# An antibody Fv against a CENP-V/GFA domain protein

The surface this antibody covers combines a short helix and its flanking strands, a long proline-rich loop, and a neighbouring helix and loops. It belongs to a CENP-V/GFA domain-containing protein from Pseudomonadota. All structures and binding outcomes here are computed, and none comes from an experiment.

Target sequence: MHKIQCQCGKLQGHIEDKGLSSRVICYCADCQAFARYLERADKVLDAHGGTEILQVAQPRIKFTQGAEHLAIMRLSEKGLFRWYSSCCNTPLGNTLSNPKLSFIGLIHSSLDASRIEQDFGNKIAKVNVASATGTPKPEQTGLMGTILRFIGMIISARISGRYKRSPLFTQAGEPVAPVTVLSREQRKTLKYGDGRGQAAQK

Starting Fv: VH: EVQLVESGGGLVQPGGSLRLSCAASGYSIYHHHIHWVRQAPGKGLEWVGYNYLKLGDTNYNEKFKGRFTISSDKSKNTAYLQMNSLRAEDTAVYYCSRADNRWLLIYWGQGTLVTVSS VL: DIQMTQSPSSLSASVGDRVTITCRASQAIGNYLAWYQQKPGKAPKLLIYSASRLVTGVPSRFSGSGSGTDFTLTISSLQPEDFATYYCQEAFTNTITFGQGTKVEIK

Computed backbone of the complex, before any changes:
Amino acid sequence: MHKIQCQCGKLQGHIEDKGLSSRVICYCADCQAFARYLERADKVLDAHGGTEILQVAQPRIKFTQGAEHLAIMRLSEKGLFRWYSSCCNTPLGNTLSNPKLSFIGLIHSSLDASRIEQDFGNKIAKVNVASATGTPKPEQTGLMGTILRFIGMIISARISGRYKRSPLFTQAGEPVAPVTVLSREQRKTLKYGDGRGQAAQK
Amino acid sequence: EVQLVESGGGLVQPGGSLRLSCAASGYSIYHHHIHWVRQAPGKGLEWVGYNYLKLGDTNYNEKFKGRFTISSDKSKNTAYLQMNSLRAEDTAVYYCSRADNRWLLIYWGQGTLVTVSS
Amino acid sequence: DIQMTQSPSSLSASVGDRVTITCRASQAIGNYLAWYQQKPGKAPKLLIYSASRLVTGVPSRFSGSGSGTDFTLTISSLQPEDFATYYCQEAFTNTITFGQGTKVEIK
């Protein structure tokens, strides 16, 4: 089993061993904005603004303590649910709002870097590279394999009914915490707060 | 260690004003909803409101709107409850509490007593 | 505003009894309900969130159920340290409402 832990140690859990997984670095502006929202950009983003993500089906996750610290934000009304540990602002992962589409993109800040390659392999796709910072920009790789495994894990969790075992949603399909949605102005500040002449997020 | 310490309670006459402080330590209040909750002697819990500095968000129980003002000072890591036009029914222990996410009041101070008496 | 009504207002019970407390919302609130325990002279302590999920360290004799408008806190076998006042709390919107409380007293 692979350990999940927030920075302060209050939220703990693990990923069950069996199932499809994909390792991905996402360079999109929204992933970058989320890291800035939590003031964790220095720890989460690589030199090109990429976030390393492990995609798994949600029912593989089990929290053993501290799940009362789970918090959710959205950058917009239609954006992904962005999960974090509010006790120390550790980014945890991203989900869709529909509980039947039962994947999570777990962010590396909550995972065990010393075991990630042993547990999930050494192939890492790179996606959304147009939004990467710096030069030269990374080349997009591994997209098709990532899409196929993503579809496979969603279909498997849906058909088996295992999506109902997700620790992130209730049996009625509601998220386990209220969702905070940013205004357009708040979102714009986070996407453009990297030195393009607007106020830094506080 | 997360701590909240209320202060500023005491005896005040009806029509008077009082400002309560909630000093936080072990974390920055900027990232959290800081709530005020009161409890009259022998009575239940009554939510007053919250402030959330990160998003500039302040909300009140409608009962207190106009008389009570909630604010926070990031540099002093302190939340405030300004109470004006106090009445005898405002006599209560006042707690501050940190919510993880918007709603779960996990960390509480010990409370400060406000007595409004003529 | 949402009104939260607890029942009963008080009850008397013996150690070992099964205790059930109910909370009704004036409108549907999904699963956004929490339960607190408060002992005299102390701040409240969160027990249950999302209607049925136990906070870390809360004994398993506490359980919660319900969704929508009707919610229940159950103590399966009452212990001496469980004599306290219990409050439900909703946070369906950006405001918070507590129930009026249920005092659990020794018989």

Numbering is sequential along each chain, not Kabat or IMGT. Antibody residues are marked heavy or light, and unmarked residues are the target's. Each variant is built on and compared with the baseline, the best design so far.

## The Pro178 loop and the His69–Ser86 patch

Heavy p.Asp57Glu with light p.Ala91Leu is predicted to stabilize the complex, and both mutations enter the baseline. Heavy position 57 makes no lasting contact with either side chain. Light Ala91 makes none either, but leucine reaches Pro178, whose ring suits a nonpolar partner. The heavy Asn101 backbone also gains a hydrogen bond to Ser86. Leucine is the likelier contributor, though it is not tested alone.

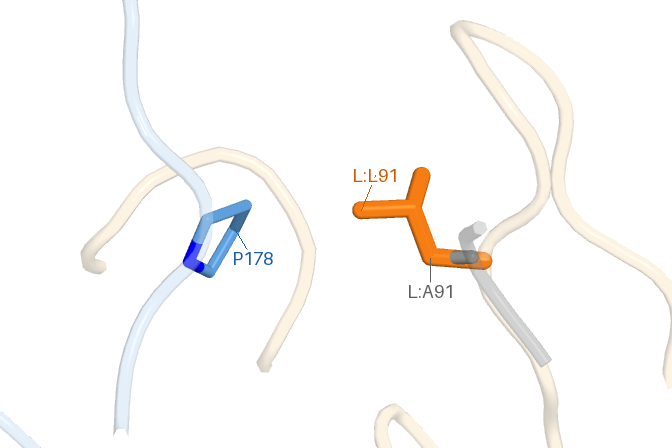
Light p.Ala91Leu beside Pro178, with the old side chain gray, the new one orange and target residues blue. Throughout, dashed lines are the polar contacts of just the one model drawn; the text goes by what most predictions agree on, which may be fewer bonds.

For heavy p.Asp100Glu, heavy p.Asn101Gly and light p.Asn31Ser together, the predicted effect is negative. The longer heavy Glu100 keeps the hydrogen bond to His69 and adds bonds to Ser86 and the Cys87 backbone, while light Ser31 adds one to Glu174. However, glycine gives up heavy Asn101's bonds to the Glu68 and Leu70 backbone and its packing against Ala71 and Ala177. Light Leu91 also loses Pro178. These losses may outweigh the gains.

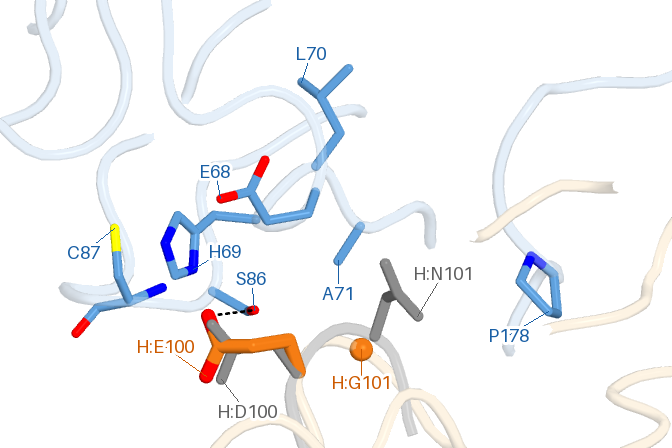
Heavy p.Asp100Glu and p.Asn101Gly with Glu68, His69, Leu70, Ala71, Ser86 and Cys87.

Heavy p.Asp100Glu and p.Asn101Gly alone are predicted to destabilize the complex severely. No reliable binding mode emerges, so there are no new contacts to inspect. Only light Ser31 separates this variant from the previous one, suggesting that serine softens the damage.

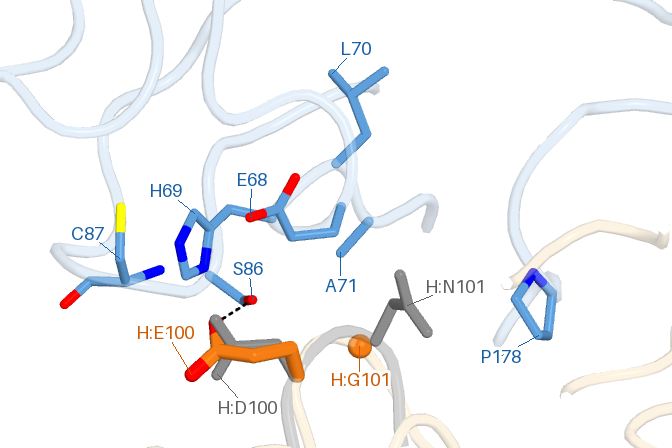
Heavy p.Asp100Glu and p.Asn101Gly near His69, Leu70, Ala71 and Ser86.

Combining heavy p.Arg98His, heavy p.Trp103Phe and light p.Asn31Leu has a strongly negative predicted effect, and the Fv's placement is uncertain. In the baseline, heavy Arg98 grazes Ser86 and Cys87, heavy Trp103 rests on Pro178, and light Asn31 meets Glu174. Leucine may be a poor neighbour for that carboxylate, but the three mutations cannot be separated.

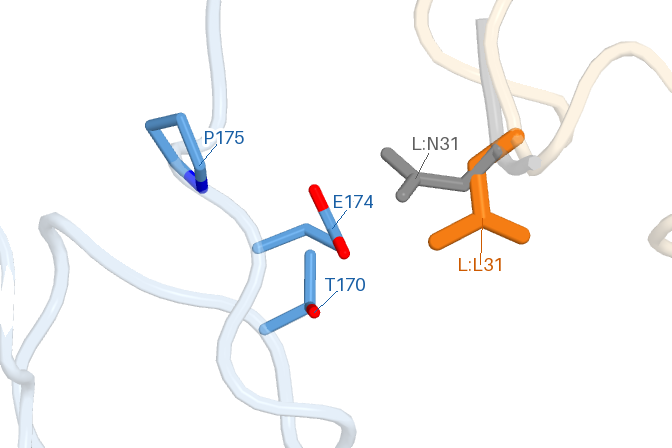
Light p.Asn31Leu near Thr170, Glu174 and Pro175.

Heavy p.Asn101Gly with heavy p.Ile106Tyr is predicted to destabilize the complex greatly, again without a dependable pose. Heavy Ile106 only brushes Glu68 and His69, whereas heavy Asn101 bonds to the target's backbone. Every variant with heavy Gly101 has lost ground, which points toward the missing amide, or glycine's flexibility, more than toward the tyrosine.

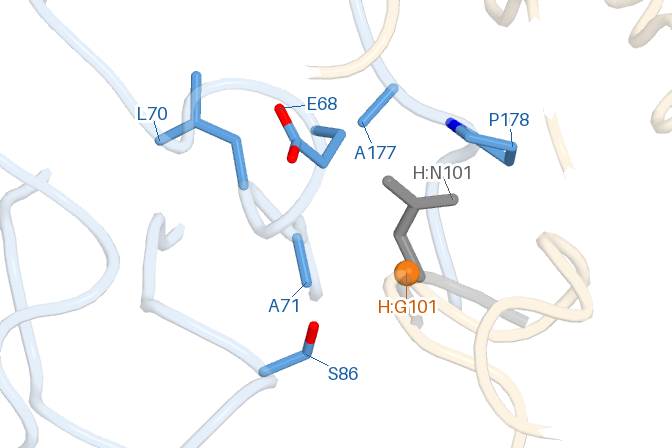
Heavy p.Asn101Gly beside Glu68, Leu70, Ala71 and Ala177.

The predicted effect of heavy p.Ile106Arg, light p.Ser50Trp and light p.Leu54Arg is strongly negative, with no convincing docked structure. Light Ser50 normally hydrogen-bonds to the Val176 backbone, where tryptophan may not fit. The arginines replace residues with little or no target contact, and their role is unclear.

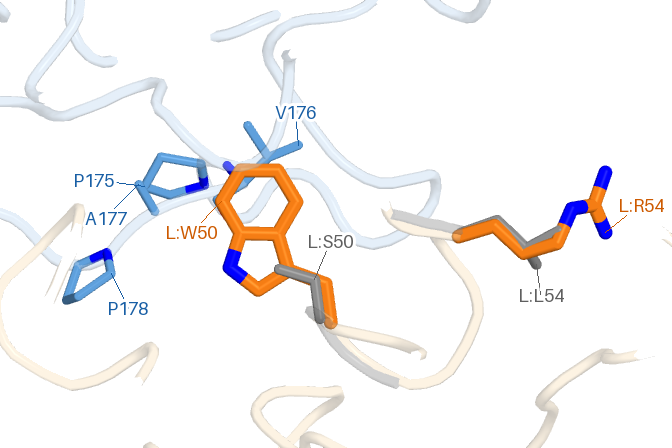
Light p.Ser50Trp and p.Leu54Arg laid onto the baseline pose, with Pro175, Val176, Ala177 and Pro178.

Heavy p.Asp100Glu, heavy p.Trp103Gly and light p.Asn31Ser are together predicted to stabilize the complex, and all three are carried forward. Heavy Glu100 again bonds to His69, Ser86 and the Cys87 backbone, apparently helped by its extra methylene. Light Ser31 adds its hydroxyl to the existing backbone bond with Glu174. Glycine removes heavy Trp103's packing on Pro178, but heavy Asn101 now touches that proline, while losing its Ser86 bond. The same glutamate and serine fared worse alongside heavy Gly101, so the asparagine seems harder to spare than the tryptophan.

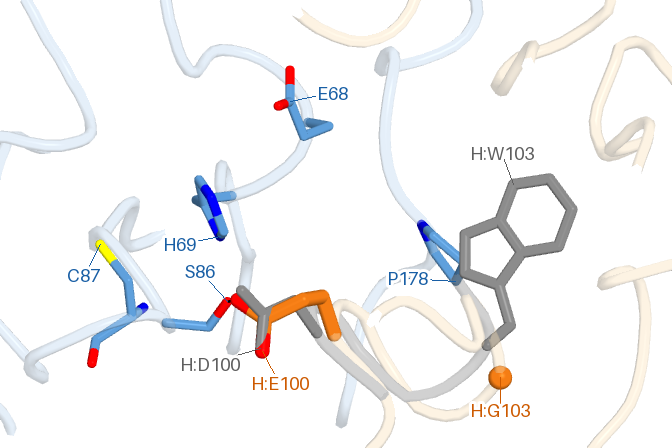
Heavy p.Asp100Glu and p.Trp103Gly with His69, Ser86, Cys87 and Pro178.

## Glu39, Glu68 and Glu174

A variant with heavy p.Lys54Arg, light p.Ser31Tyr and light p.Val55Gln is predicted to destabilize the complex sharply. Heavy Arg54 keeps lysine's hold on Tyr37 and adds a bond to the Arg36 backbone and a salt bridge to Glu39. Light Gln55 adds a hydrogen bond to Glu68, which valine only packs against. Light Tyr31 lies against Thr170 and Glu174 but drops serine's hydrogen bonds. That loss may matter, as may the cost of desolvating new polar groups, but the contacts do not explain so large a decline.

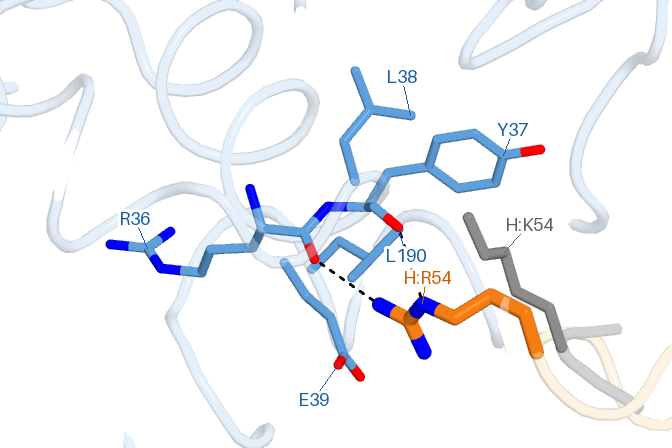
Heavy p.Lys54Arg with Arg36, Tyr37, Leu38 and Glu39.

Light p.Ser31Asn plus light p.Thr56Asn gives a large negative predicted effect. Light Asn31 still bonds to Glu174 and also reaches Thr170. At light position 56, threonine packs on Gln65 and bonds to Glu68 and the Gly66 backbone, whereas asparagine retains only its own backbone's bond to Glu68. Threonine's compact hydroxyl and methyl probably fit this corner better, though undoing the serine may contribute too.

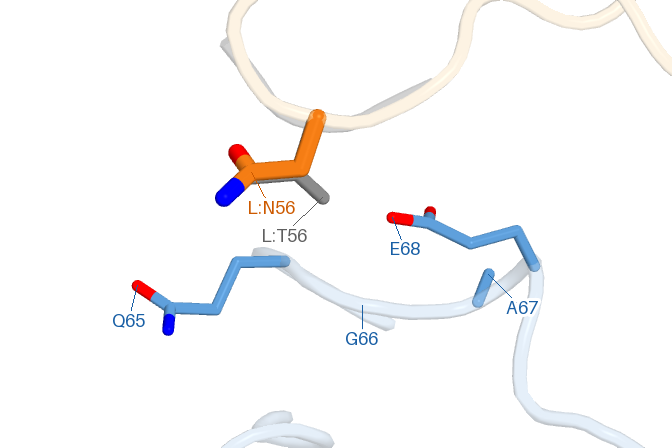
Light p.Thr56Asn beside Gln65, Gly66, Ala67 and Glu68.

## Around the Ala67–His69 helix

Heavy p.Glu100His with light p.Tyr49Glu is predicted to be highly destabilizing, leaving the pose unresolved. Histidine removes the carboxylate that engages His69 and Ser86. Light Tyr49, a framework residue, covers Ala67 and Glu68 and bonds to the Glu68 backbone. Glutamate there removes the ring and could repel Glu68.

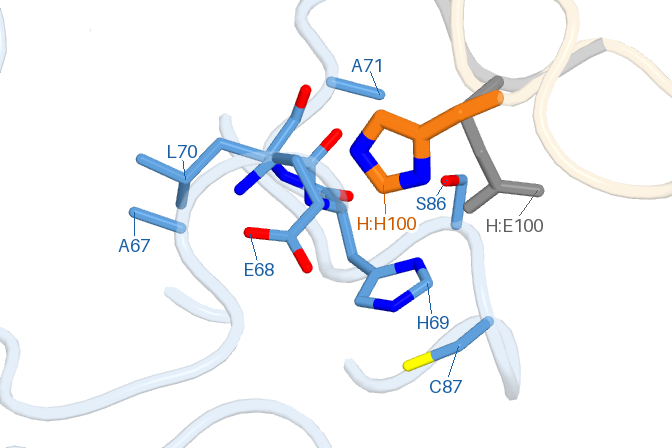
Heavy p.Glu100His laid onto the baseline pose, near His69, Ser86 and Cys87.

With heavy p.Glu100Arg and light p.Tyr49Asn, the predicted effect is also strongly negative, and no trustworthy pose forms. Arginine puts a bulky donor where an acceptor sat, and asparagine lacks tyrosine's reach and flat surface. Light Asn49 is neutral, so repulsion from Glu68 cannot explain both variants. The lost carboxylate, the lost ring or both are more plausible causes.

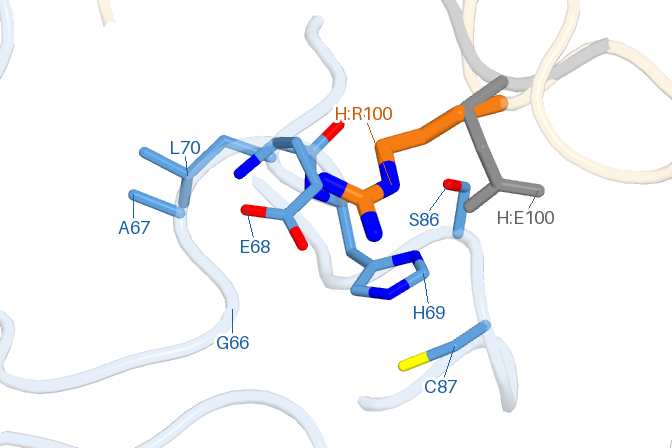
Heavy p.Glu100Arg laid onto the baseline pose, near Glu68, His69, Ser86 and Cys87.

Heavy p.Asn101Asp and light p.Gly30Leu are predicted to destabilize the complex substantially, with no well-defined arrangement. Aspartate has asparagine's shape but cannot donate hydrogen bonds to backbone carbonyls around Glu68 and Leu70. As with glycine, a missing amide would fit the result. Light Gly30 only skims Glu174, but leucine could also crowd or distort its loop.

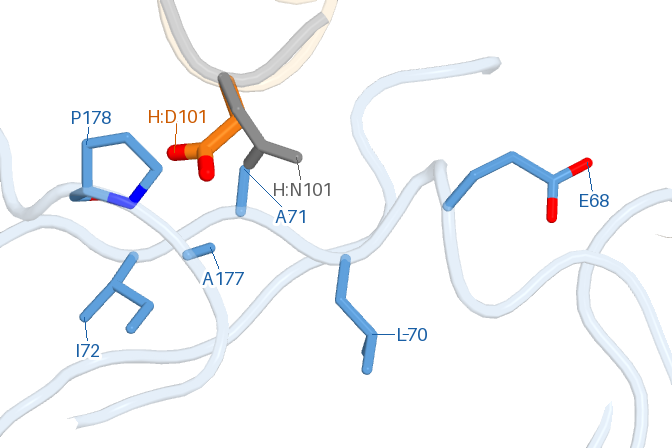
Heavy p.Asn101Asp laid onto the baseline pose, with Glu68, Leu70, Ala71 and Pro178.

## Heavy CDR1 and its neighbours

Heavy p.Tyr30Arg with heavy p.Lys54Met is predicted to leave stability about the same, so the baseline stays. Heavy Arg30 keeps tyrosine's packing on Glu39 and adds a salt bridge. Heavy Met54 packs on Tyr37 and Glu39 but loses lysine's bond to the Tyr37 backbone. Nearby, heavy His31 trades a hydrogen bond with Asn89 for one with Glu39, and heavy Tyr107 loses Lys10. Gains and losses may simply cancel.

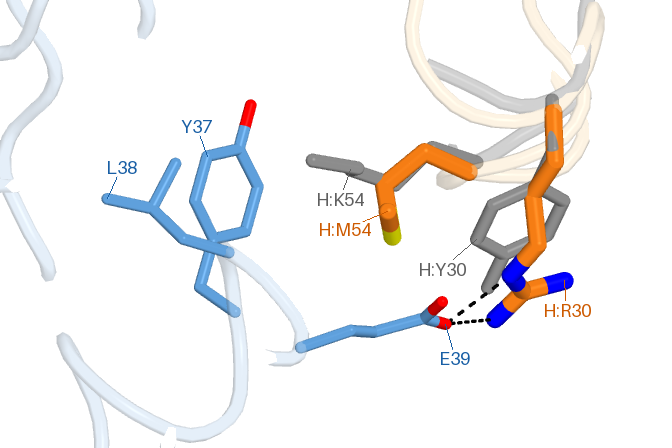
Heavy p.Lys54Met and p.Tyr30Arg with Tyr37, Leu38 and Glu39.

The predicted effect of heavy p.His32Pro with light p.Leu54Gly is roughly neutral, and neither is kept. Proline loses histidine's bond to the Ser86 backbone, but heavy Arg98 picks up backbone bonds to Ser86 and Cys87, perhaps compensating. Light position 54 stays clear of the target.

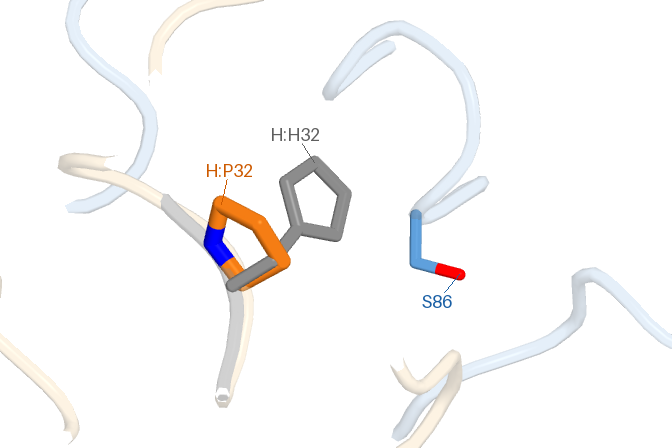
Heavy p.His32Pro beside Ser86.

Heavy p.His33Gln with heavy p.Ile106Tyr is predicted to stabilize the complex, and both join the baseline. Heavy position 33 has no persistent contact before or after. Heavy Ile106 packs only on Glu68 here, while tyrosine's broad ring also covers His69. The heavy Glu100 backbone gains a bond to Ser86 and heavy Arg102 reaches Pro178, although heavy Tyr30 loses Glu39 and heavy Tyr52 loses Tyr37. The ring is a plausible source of the gain, but it is not isolated. Its success here reinforces the suspicion that heavy Gly101 spoiled the earlier pairing.

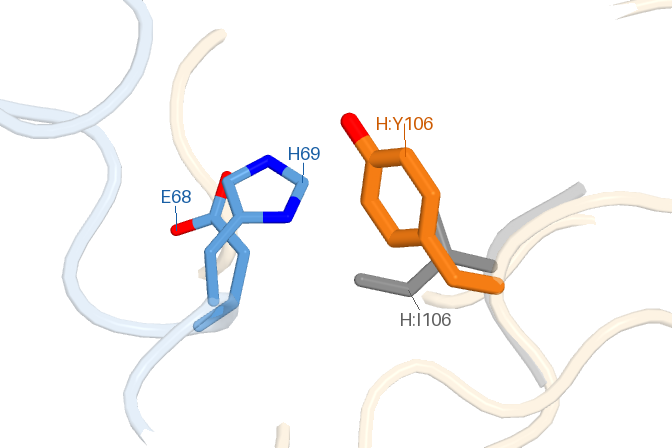
Heavy p.Ile106Tyr against Glu68 and His69.

## What this surface wants

That last variant is the best overall, with a confidently modelled interface and far better predicted binding than the start. It carries heavy p.His33Gln, p.Asp57Glu, p.Asp100Glu, p.Trp103Gly and p.Ile106Tyr, plus light p.Asn31Ser and p.Ala91Leu.

Final Fv: VH: EVQLVESGGGLVQPGGSLRLSCAASGYSIYHHQIHWVRQAPGKGLEWVGYNYLKLGETNYNEKFKGRFTISSDKSKNTAYLQMNSLRAEDTAVYYCSRAENRGLLYYWGQGTLVTVSS VL: DIQMTQSPSSLSASVGDRVTITCRASQAIGSYLAWYQQKPGKAPKLLIYSASRLVTGVPSRFSGSGSGTDFTLTISSLQPEDFATYYCQELFTNTITFGQGTKVEIK

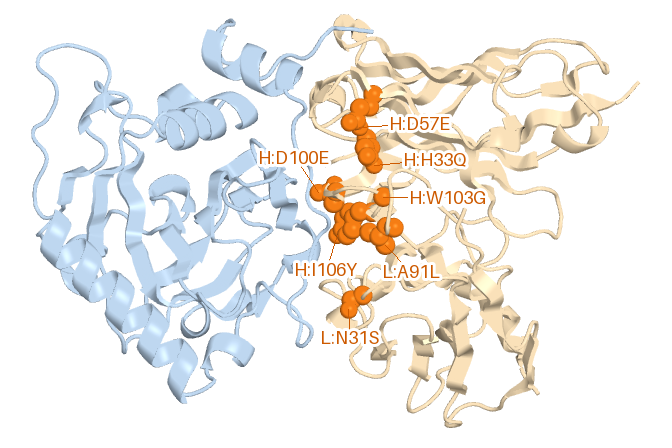
The final complex, with the target pale blue, the Fv pale orange and side chains that differ from the start as orange spheres.

The predictions favor a polar centre in heavy CDR3: glutamate at heavy 100 for His69 and Ser86, and asparagine at heavy 101 for the Leu70 backbone. They favor aromatic cover for the adjacent helix from light Tyr49 and heavy Tyr106, with light Thr56 bonding to Gly66 and Glu68. Along the long loop, they favor a small hydroxyl at light 31 for Glu174 and nonpolar packing on Pro178 from light Leu91 and Tyr32, with no need for heavy Trp103.

Since the mutations come in groups, the warnings are inferences too. The predictions argue against removing the heavy Asn101 amide, putting histidine or arginine at heavy 100, replacing light Tyr49 or Thr56, and adding bulk at light 31 or 50. Neither variant with a new salt bridge to Glu39 improves predicted binding, so that charge pair should not be counted on.